An aspartate sits on a helix of the DUF2249 domain-containing protein from Chromatiales, offering a charged side chain beside a largely hydrophobic patch. That site is the target of the nanobody studied here.

Target sequence: MEIRLDVRDLPPPEPMQQVLDRLPELAPGDLLRMLHRRDPYPLYPILKDMGFAHTVRHRLEVPFEILIWRADGPVPDAVRNEQPGAGS

Starting binder: QVQLVESGGGVVQPGRSLRLSCAASGFTFRVLGQGWYRQAPGKQRELVASILSKGDMTNYADSVKGRFTISRDNSKNTMYLQMNSLKPEDTAVYYCAKYVLVGEDIEEYWGQGTQVTVSS

Here is the predicted structure of the unmutated complex.
């Protein structure tokens, strides 16, 4: 399952609150795809402590696309298939 | 100002149990996540268990899975760590910590620590 969370037009602190509120909905193998205007680096230690992995991508219309998934589960196909050098 | 106070530490024999408590006092803010950490002499502080402020989602270090249980009681503003089947390698100072949203910032609050010693 994929959860898409577009927070590019939300004022602080809504982007942080919304991503954290959605983390409990992720099962092993699910993906949360967050579209952000800025790099949400303060989020990353919290993700690690809660058992989530992440990767960041940059696209023309989406300066920061953050992919989040459970570290104790399989890596989602979108992470492997869309990430350079990951093989697929 | 939020203050975190750990309690429940002590000296116990291997195989026994302890229950740690982390009580929060002072002004309350939106807690995003919270957890237990430990530091043995000469080692880096490590995560033991964590719990999100919403729902029942938890995470545990591999070394404590199946033996430790994190929980919380919102009515008492208190977090717990039930530690079963204790081993000498669990000997450490245990800290509780909370990640708190203050305005637009995330702030970390830490307790002072409680000693847990597992020895014959």
């Amino acid at each position: 399952m994929e959860i898409r969370l577009d927070v590019r037009d939300l004022p602080p602190p809504e982007p942080m609150q919304q991503v954290l509120d959605r983390l409990p909905e992720l099962a092993p193998g699910d993906l949360l795809r967050m579209l952000h205007r800025r790099d949400p680096y303060p989020l990353y230690p919290i993700l690690k402590d809660m058992g989530f992995a992440h990767t960041v991508r940059h696209r023309l219309e989406v300066p920061f696309e953050i992919l989040i998934w459970r570290a104790d589960g399989p890596v989602p196909d979108a992470v492997r298939n869309e990430q350079p050098g990951a093989g697929s | 100002q939020v203050q975190l106070v750990e309690s429940g530490g002590g000296v116990v024999q291997p195989g026994r149990s302890l229950r740690l408590s982390c009580a929060a006092s002072g002004f309350t803010f939106r807690v995003l996540g919270q957890g237990w950490y430990r530091q043995a002499p000469g080692k880096q502080r490590e995560l033991v268990a964590s719990i999100l402020s919403k729902g029942d989602m938890t995470n545990y270090a591999d070394s404590v899975k199946g033996r430790f249980t994190i929980s919380r009681d919102n009515s008492k503003n208190t977090m717990y760590l039930q530690m079963n089947s204790l081993k000498p390698e669990d000997t450490a100072v245990y800290y509780c910590a909370k990640y708190v949203l203050v305005g637009e910032d995330i702030e970390e609050y830490w307790g002072q620590g409680t000693q847990v010693t597992v020895s014959s």

Residues are numbered sequentially along each chain, not by an antibody scheme. All structures are modelled, and every outcome reflects a computed rating of the interface rather than a measurement.

At the start, binder Tyr37 and Tyr99 hydrogen-bond to that aspartate, target Asp49, while binder Ser50 and Asn59 bond to its backbone. The binder's loops, CDR1 to CDR3, cover the neighboring surface. Every swap is made in the binder, on the best design so far, and is carried forward only if the variant ranks higher.

## Variant 1

Problem: What does aspartate in place of Glu104, in CDR3, do?

Solution: The ranking is essentially unchanged. The shorter side chain keeps the negative charge and still rests against target Pro12. Elsewhere, binder Met57 picks up target Arg70.

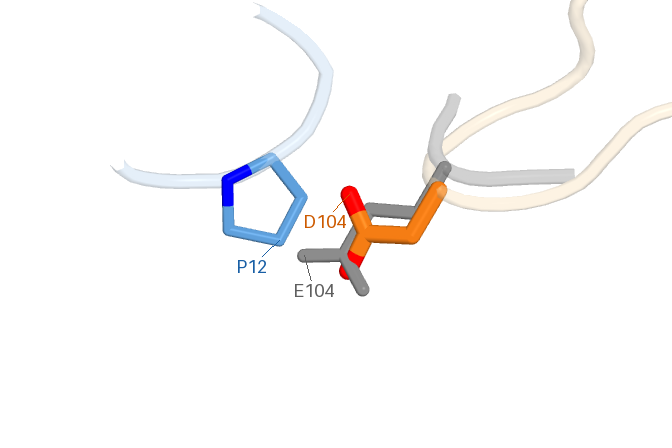
Aspartate (orange, new) in place of Glu104 (gray, old), with Pro12 of the target (blue). The close-ups each come from a single predicted structure, whose polar contacts are dashed; the text counts only contacts that most of the models share.

## Variant 2

Problem: How do tryptophan in place of Asn59 (CDR2) and valine in place of Tyr99 (CDR3) fare?

Solution: They rank lower. Both original residues hydrogen-bond to target Asp49, so losing those bonds is a plausible cause. The variant cannot be placed reliably on the target, leaving its contacts unknown.

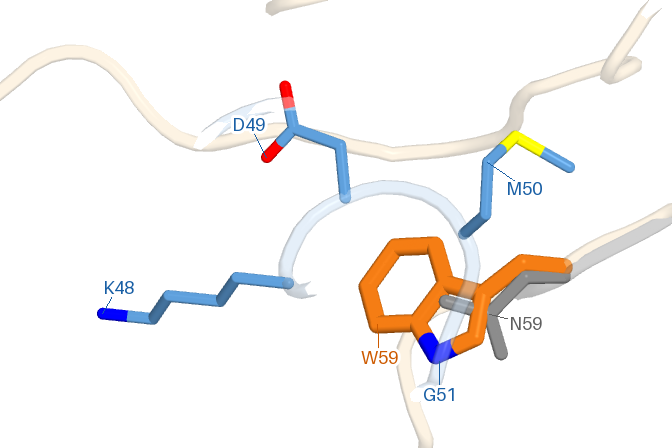
Tryptophan in place of Asn59, overlaid on the earlier design's pose, with target Lys48, Asp49, Met50 and Gly51.

## Variant 3

Problem: What follows from phenylalanine in place of Ile51 (CDR2) and valine in place of Glu104?

Solution: The variant ranks lower, and its binding position is uncertain. Beforehand, Ile51 only grazes target Met50 and Glu104 lies against target Pro12. A bulky ring might disturb CDR2, but either swap could be responsible.

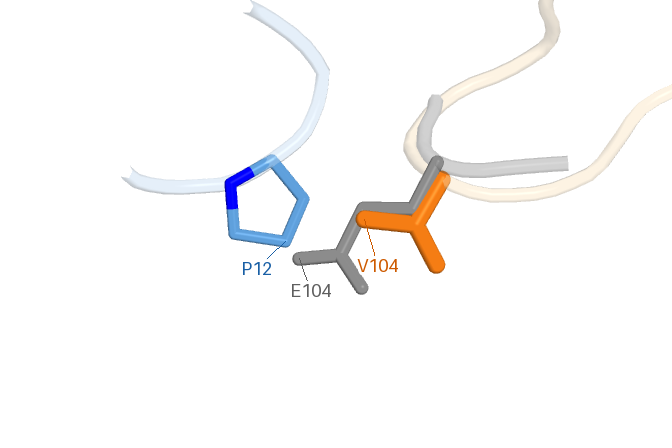
Valine in place of Glu104, overlaid on the earlier design's pose, with target Pro12.

## Variant 4

Problem: Where does alanine in place of Gly33 (CDR1), with aspartate in place of Glu104, rank?

Solution: Far higher, and both swaps are kept. Gly33 has no lasting target contact, whereas Ala33 brushes target Ile46, which binder Leu32 now also meets. Asp104 stays on target Pro12. Since the aspartate alone makes no difference, the gain points to alanine, whose methyl group may fill a small gap or steady the loop.

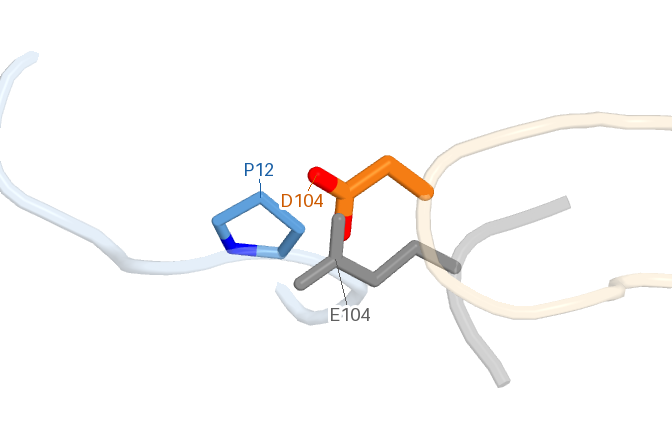
Aspartate in place of Glu104, with target Pro12.

## Variant 5

Problem: What happens with phenylalanine in place of both Thr58 and Asn59, in CDR2?

Solution: This ranks far lower, with no dependable model of the complex. Thr58 only skims target Met50, while Asn59 lies against it and bonds to the backbone of target Asp49. Phenylalanine's side chain cannot supply that bond, a possible explanation that the paired swaps leave unproven.

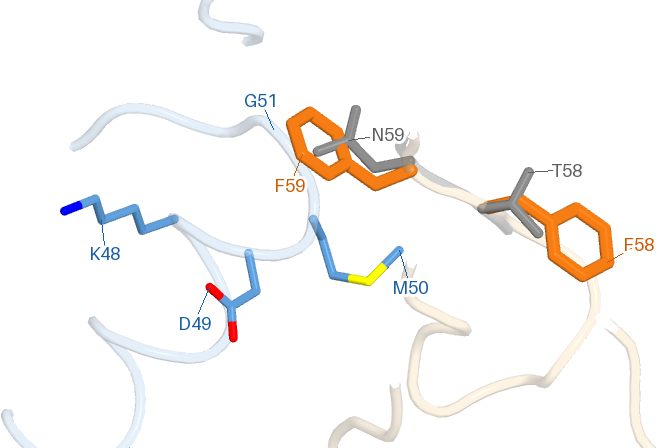
Phenylalanine in place of Thr58 and Asn59, overlaid on the earlier design's pose, with target Lys48 through Gly51.

## Variant 6

Problem: How do valine in place of Leu32 (CDR1) and phenylalanine in place of Leu101 (CDR3) compare?

Solution: They rank about level with the best design so far. Val32 retains leucine's contacts with target Leu20 and Ile46, and Phe101 adds target Met16 to Pro13. Binder Asp56 gains target Pro24, while binder Lys54 loses its packing against target Asp21. Gains and losses may cancel.

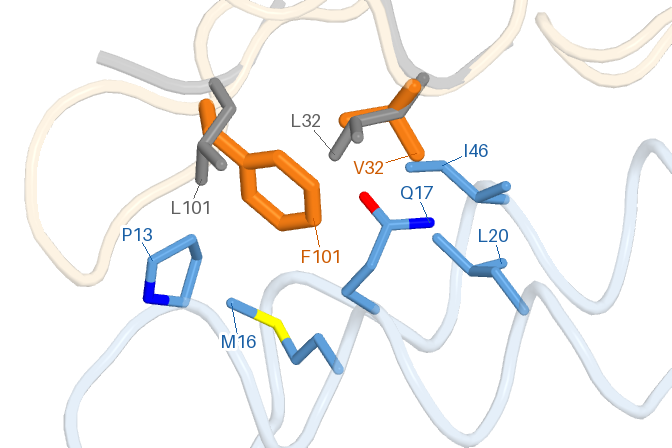
Valine in place of Leu32 and phenylalanine in place of Leu101, with target Pro13, Met16, Leu20 and Ile46.

## Variant 7

Problem: What is the effect of isoleucine in place of Arg30, in CDR1?

Solution: The ranking holds steady. By now Arg30 only brushes target Pro13 and Gln17, and isoleucine finds no consistent partner, suggesting a peripheral position.

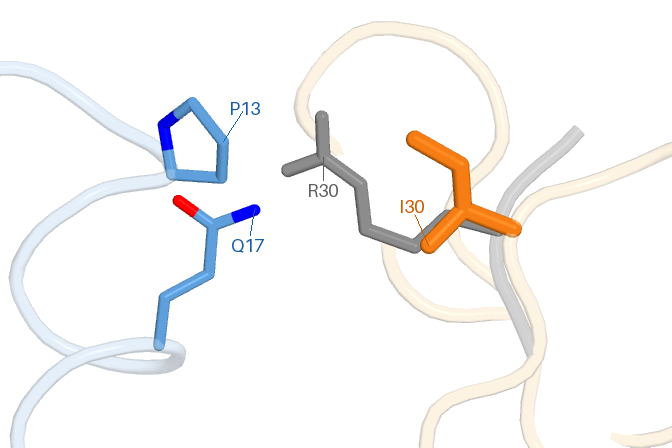
Isoleucine in place of Arg30, with target Pro13 and Gln17.

## Variant 8

Problem: What about threonine in place of Arg30, with tyrosine in place of Leu52 (CDR2)?

Solution: The pair ranks far lower and yields no trustworthy placement. Leu52 nestles among target Leu20, Leu23, Pro24 and Met50, where a larger ring with a polar tip may fit poorly. Position 30 tolerates isoleucine, so tyrosine is the likelier cause, though untested alone.

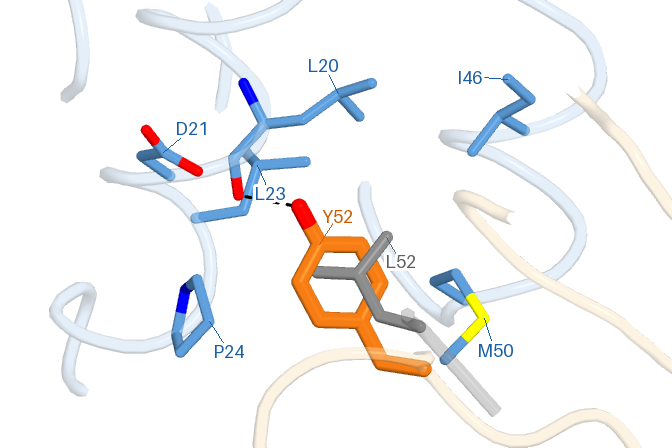
Tyrosine in place of Leu52, with target Leu20, Leu23, Pro24 and Met50.

## Variant 9

Problem: How does arginine in place of Ala33 fare?

Solution: It ranks far lower. Alanine sits just within reach of target Ile46, and a long, charged side chain probably finds no room by that hydrophobic surface. The modelled complex is too uncertain to confirm this.

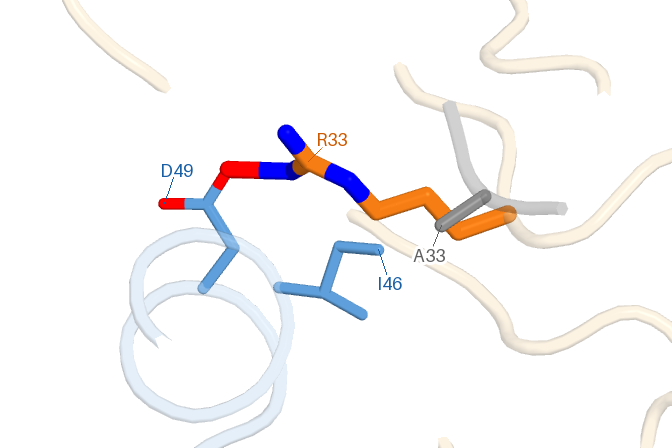
Arginine in place of Ala33, with target Ile46 and Asp49.

## Variant 10

Problem: What comes of valine in place of Leu32, with serine in place of Val102 (CDR3)?

Solution: The variant ranks higher and becomes the best design so far. Val32 keeps target Leu20 but gives up Ile46, and neither residue at binder position 102 makes steady target contact. Binder Leu101 gains target Met16 and Gln17. Binder Lys54 gains target Pro24 but loses its salt bridge to Asp21, and binder Tyr99 loses target Pro45 and its bond to Asp49. Improved packing may outweigh these losses.

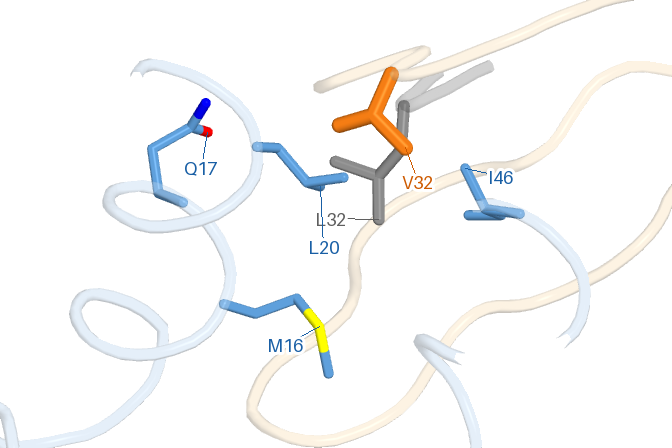
Valine in place of Leu32, with target Met16, Gln17, Leu20 and Ile46.

## Variant 11

Problem: Where do arginine in place of Lys54 (CDR2) and leucine in place of Tyr99 rank?

Solution: Lower. Arg54 forms a salt bridge with target Asp21 but lacks lysine's contact with Pro24. Leu99 meets target Ile46 as tyrosine does. The lost proline contact or the missing aromatic ring could be the cost.

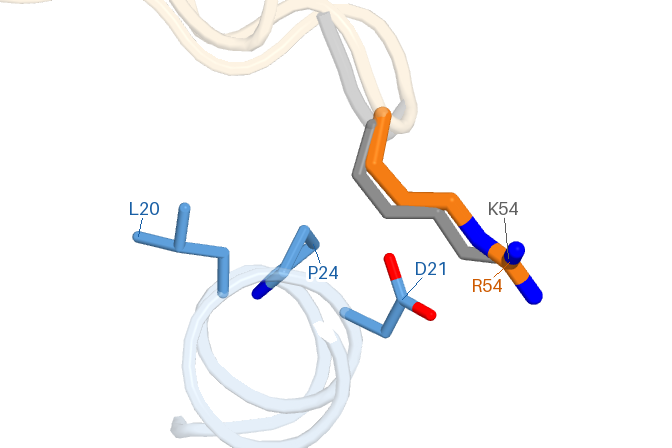
Arginine in place of Lys54, with target Leu20, Asp21 and Pro24.

## Variant 12

Problem: What does leucine in place of Val32 do, with Ser102 retained?

Solution: The design ranks lower, which isolates a benefit of valine in this setting. Leucine reaches target Ile46 as well as Leu20, but binder Lys54, Leu101 and Ile106 lose target Pro24, Gln17 and Ile46, respectively. The longer side chain may hold other binder residues off the surface here.

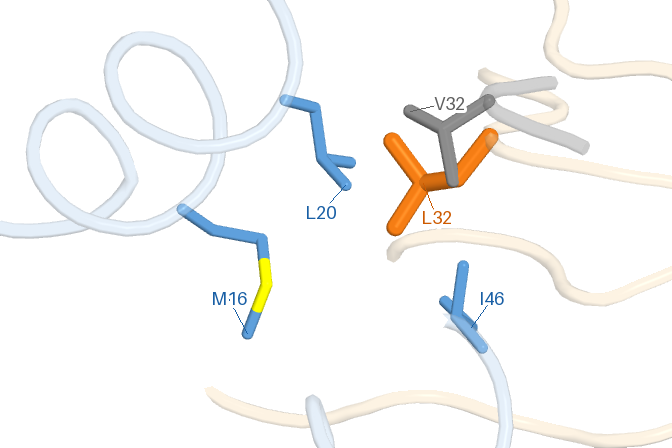
Leucine in place of Val32, with target Met16, Leu20 and Ile46.

## Variant 13

Problem: How do tyrosine in place of Asp104 and phenylalanine in place of Ile106, both in CDR3, perform?

Solution: They leave the ranking about the same. Tyr104 retains target Pro12 and Arg38 but lacks aspartate's salt bridge to the latter. Phe106 adds target Leu20 and Leu43 to Met16, Pro42 and Ile46. Wider contact does not necessarily improve predicted binding.

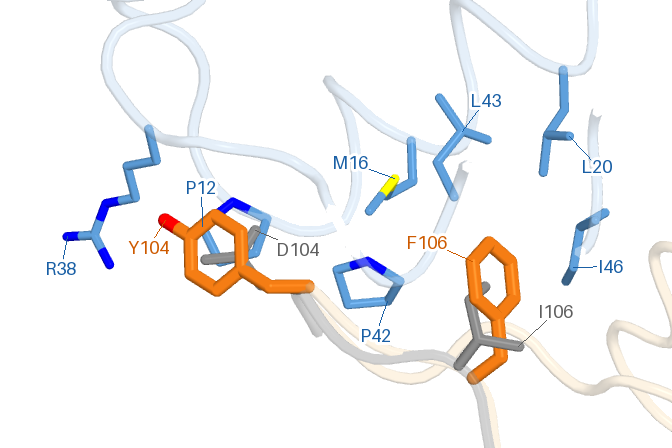
Tyrosine in place of Asp104 and phenylalanine in place of Ile106, with target Pro12, Met16, Arg38, Pro42 and Ile46.

## Variant 14

Problem: What happens with leucine in place of Ile51?

Solution: This swap ranks higher and is carried forward. Both residues only graze target Met50, so the contacts do not explain the gain.

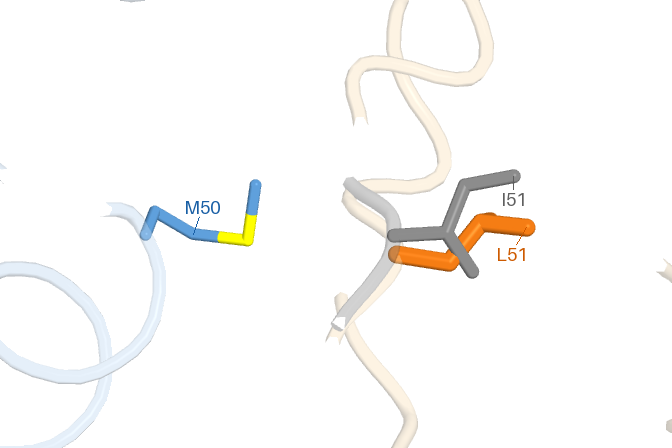
Leucine in place of Ile51, with target Met50.

## Variant 15

Problem: What follows from tyrosine in place of Ser50 (CDR2) and valine in place of Gly103 (CDR3)?

Solution: Together they rank far lower. Tyr50 spreads over target Ile46, Asp49 and Met50 but loses serine's bond to the Asp49 backbone. Val103, like glycine, skims target Pro12 and Pro13, while binder Asp104 loses its salt bridge to target Arg38. Either polar loss could contribute.

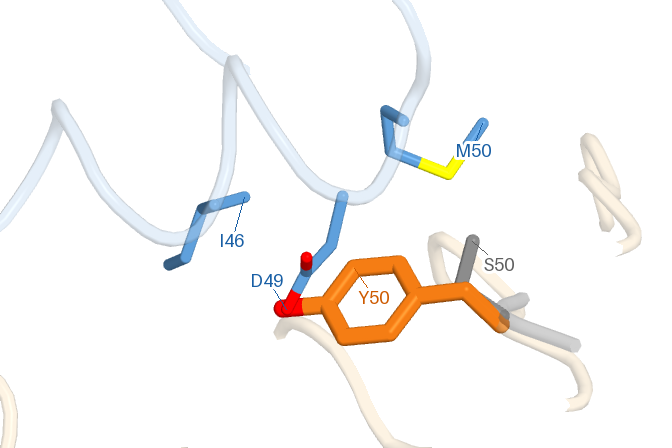
Tyrosine in place of Ser50, with target Ile46, Asp49 and Met50.

## Variant 16

Problem: How do asparagine in place of Ser50 and histidine in place of Met57, both in CDR2, fare?

Solution: The result ranks lower. Asn50 keeps the backbone bond but shifts its packing from target Asp49 to Met50. His57 retains target Met50 and Phe52, adds Pro24 and Arg70, and bonds to the Met50 backbone. Binder Lys54 loses target Pro24, but the contacts offer no clear explanation.

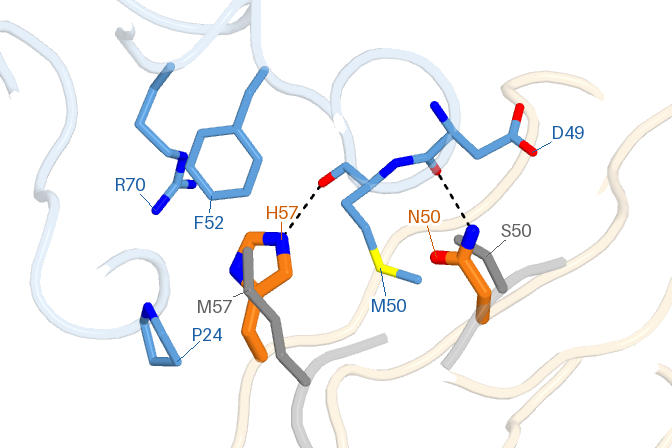
Asparagine in place of Ser50 and histidine in place of Met57, with target Pro24, Asp49, Met50, Phe52 and Arg70.

## Variant 17

Problem: What is the effect of tryptophan in place of Asp104?

Solution: The ranking hardly moves. Tryptophan gives up the salt bridge to target Arg38 and lies against target Pro12, Pro15, His36 and Arg38. Added packing may offset the lost charge pairing.

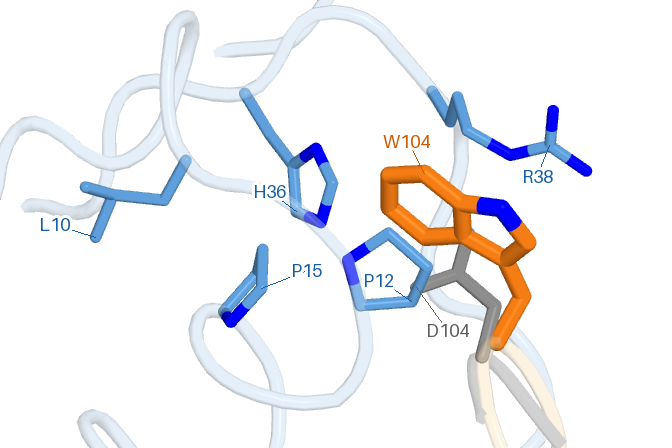
Tryptophan in place of Asp104, with target Pro12, Pro15, His36 and Arg38.

## What this target wants

The best design overall is variant 14, which ranks far higher than the start. It carries valine in place of Leu32, alanine in place of Gly33, leucine in place of Ile51, serine in place of Val102 and aspartate in place of Glu104.

Final binder: QVQLVESGGGVVQPGRSLRLSCAASGFTFRVVAQGWYRQAPGKQRELVASLLSKGDMTNYADSVKGRFTISRDNSKNTMYLQMNSLKPEDTAVYYCAKYVLSGDDIEEYWGQGTQVTVSS

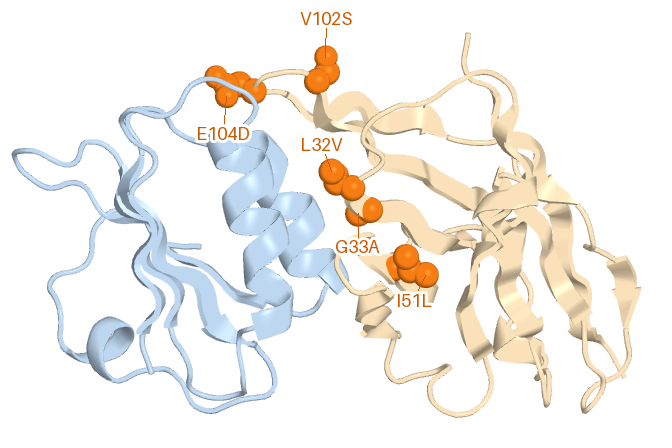
The final complex, with the target pale blue, the binder pale orange and side chains that differ from the start as orange spheres.

The predictions favor hydrogen bonds to target Asp49, supplied by binder Tyr37 and, at its backbone, by the compact, polar Ser50 and Asn59. Beside these, they favor modest hydrophobic side chains: binder Ala33 against target Ile46, binder Val32 against target Leu20, and binder Leu52 among target Leu23, Pro24 and Met50. Leucine is preferred at binder position 51, for reasons unclear.

In CDR3, Tyr99, Leu101 and Ile106 cover the target's Pro13, Met16, Pro42 and Ile46. Binder position 104 is permissive, accepting acidic or aromatic side chains.

The predictions argue against arginine at binder position 33. Less certainly, because those swaps come in pairs, they also disfavor aromatic rings at binder positions 50 to 52, 58 and 59, and replacing Tyr99 with a smaller aliphatic residue.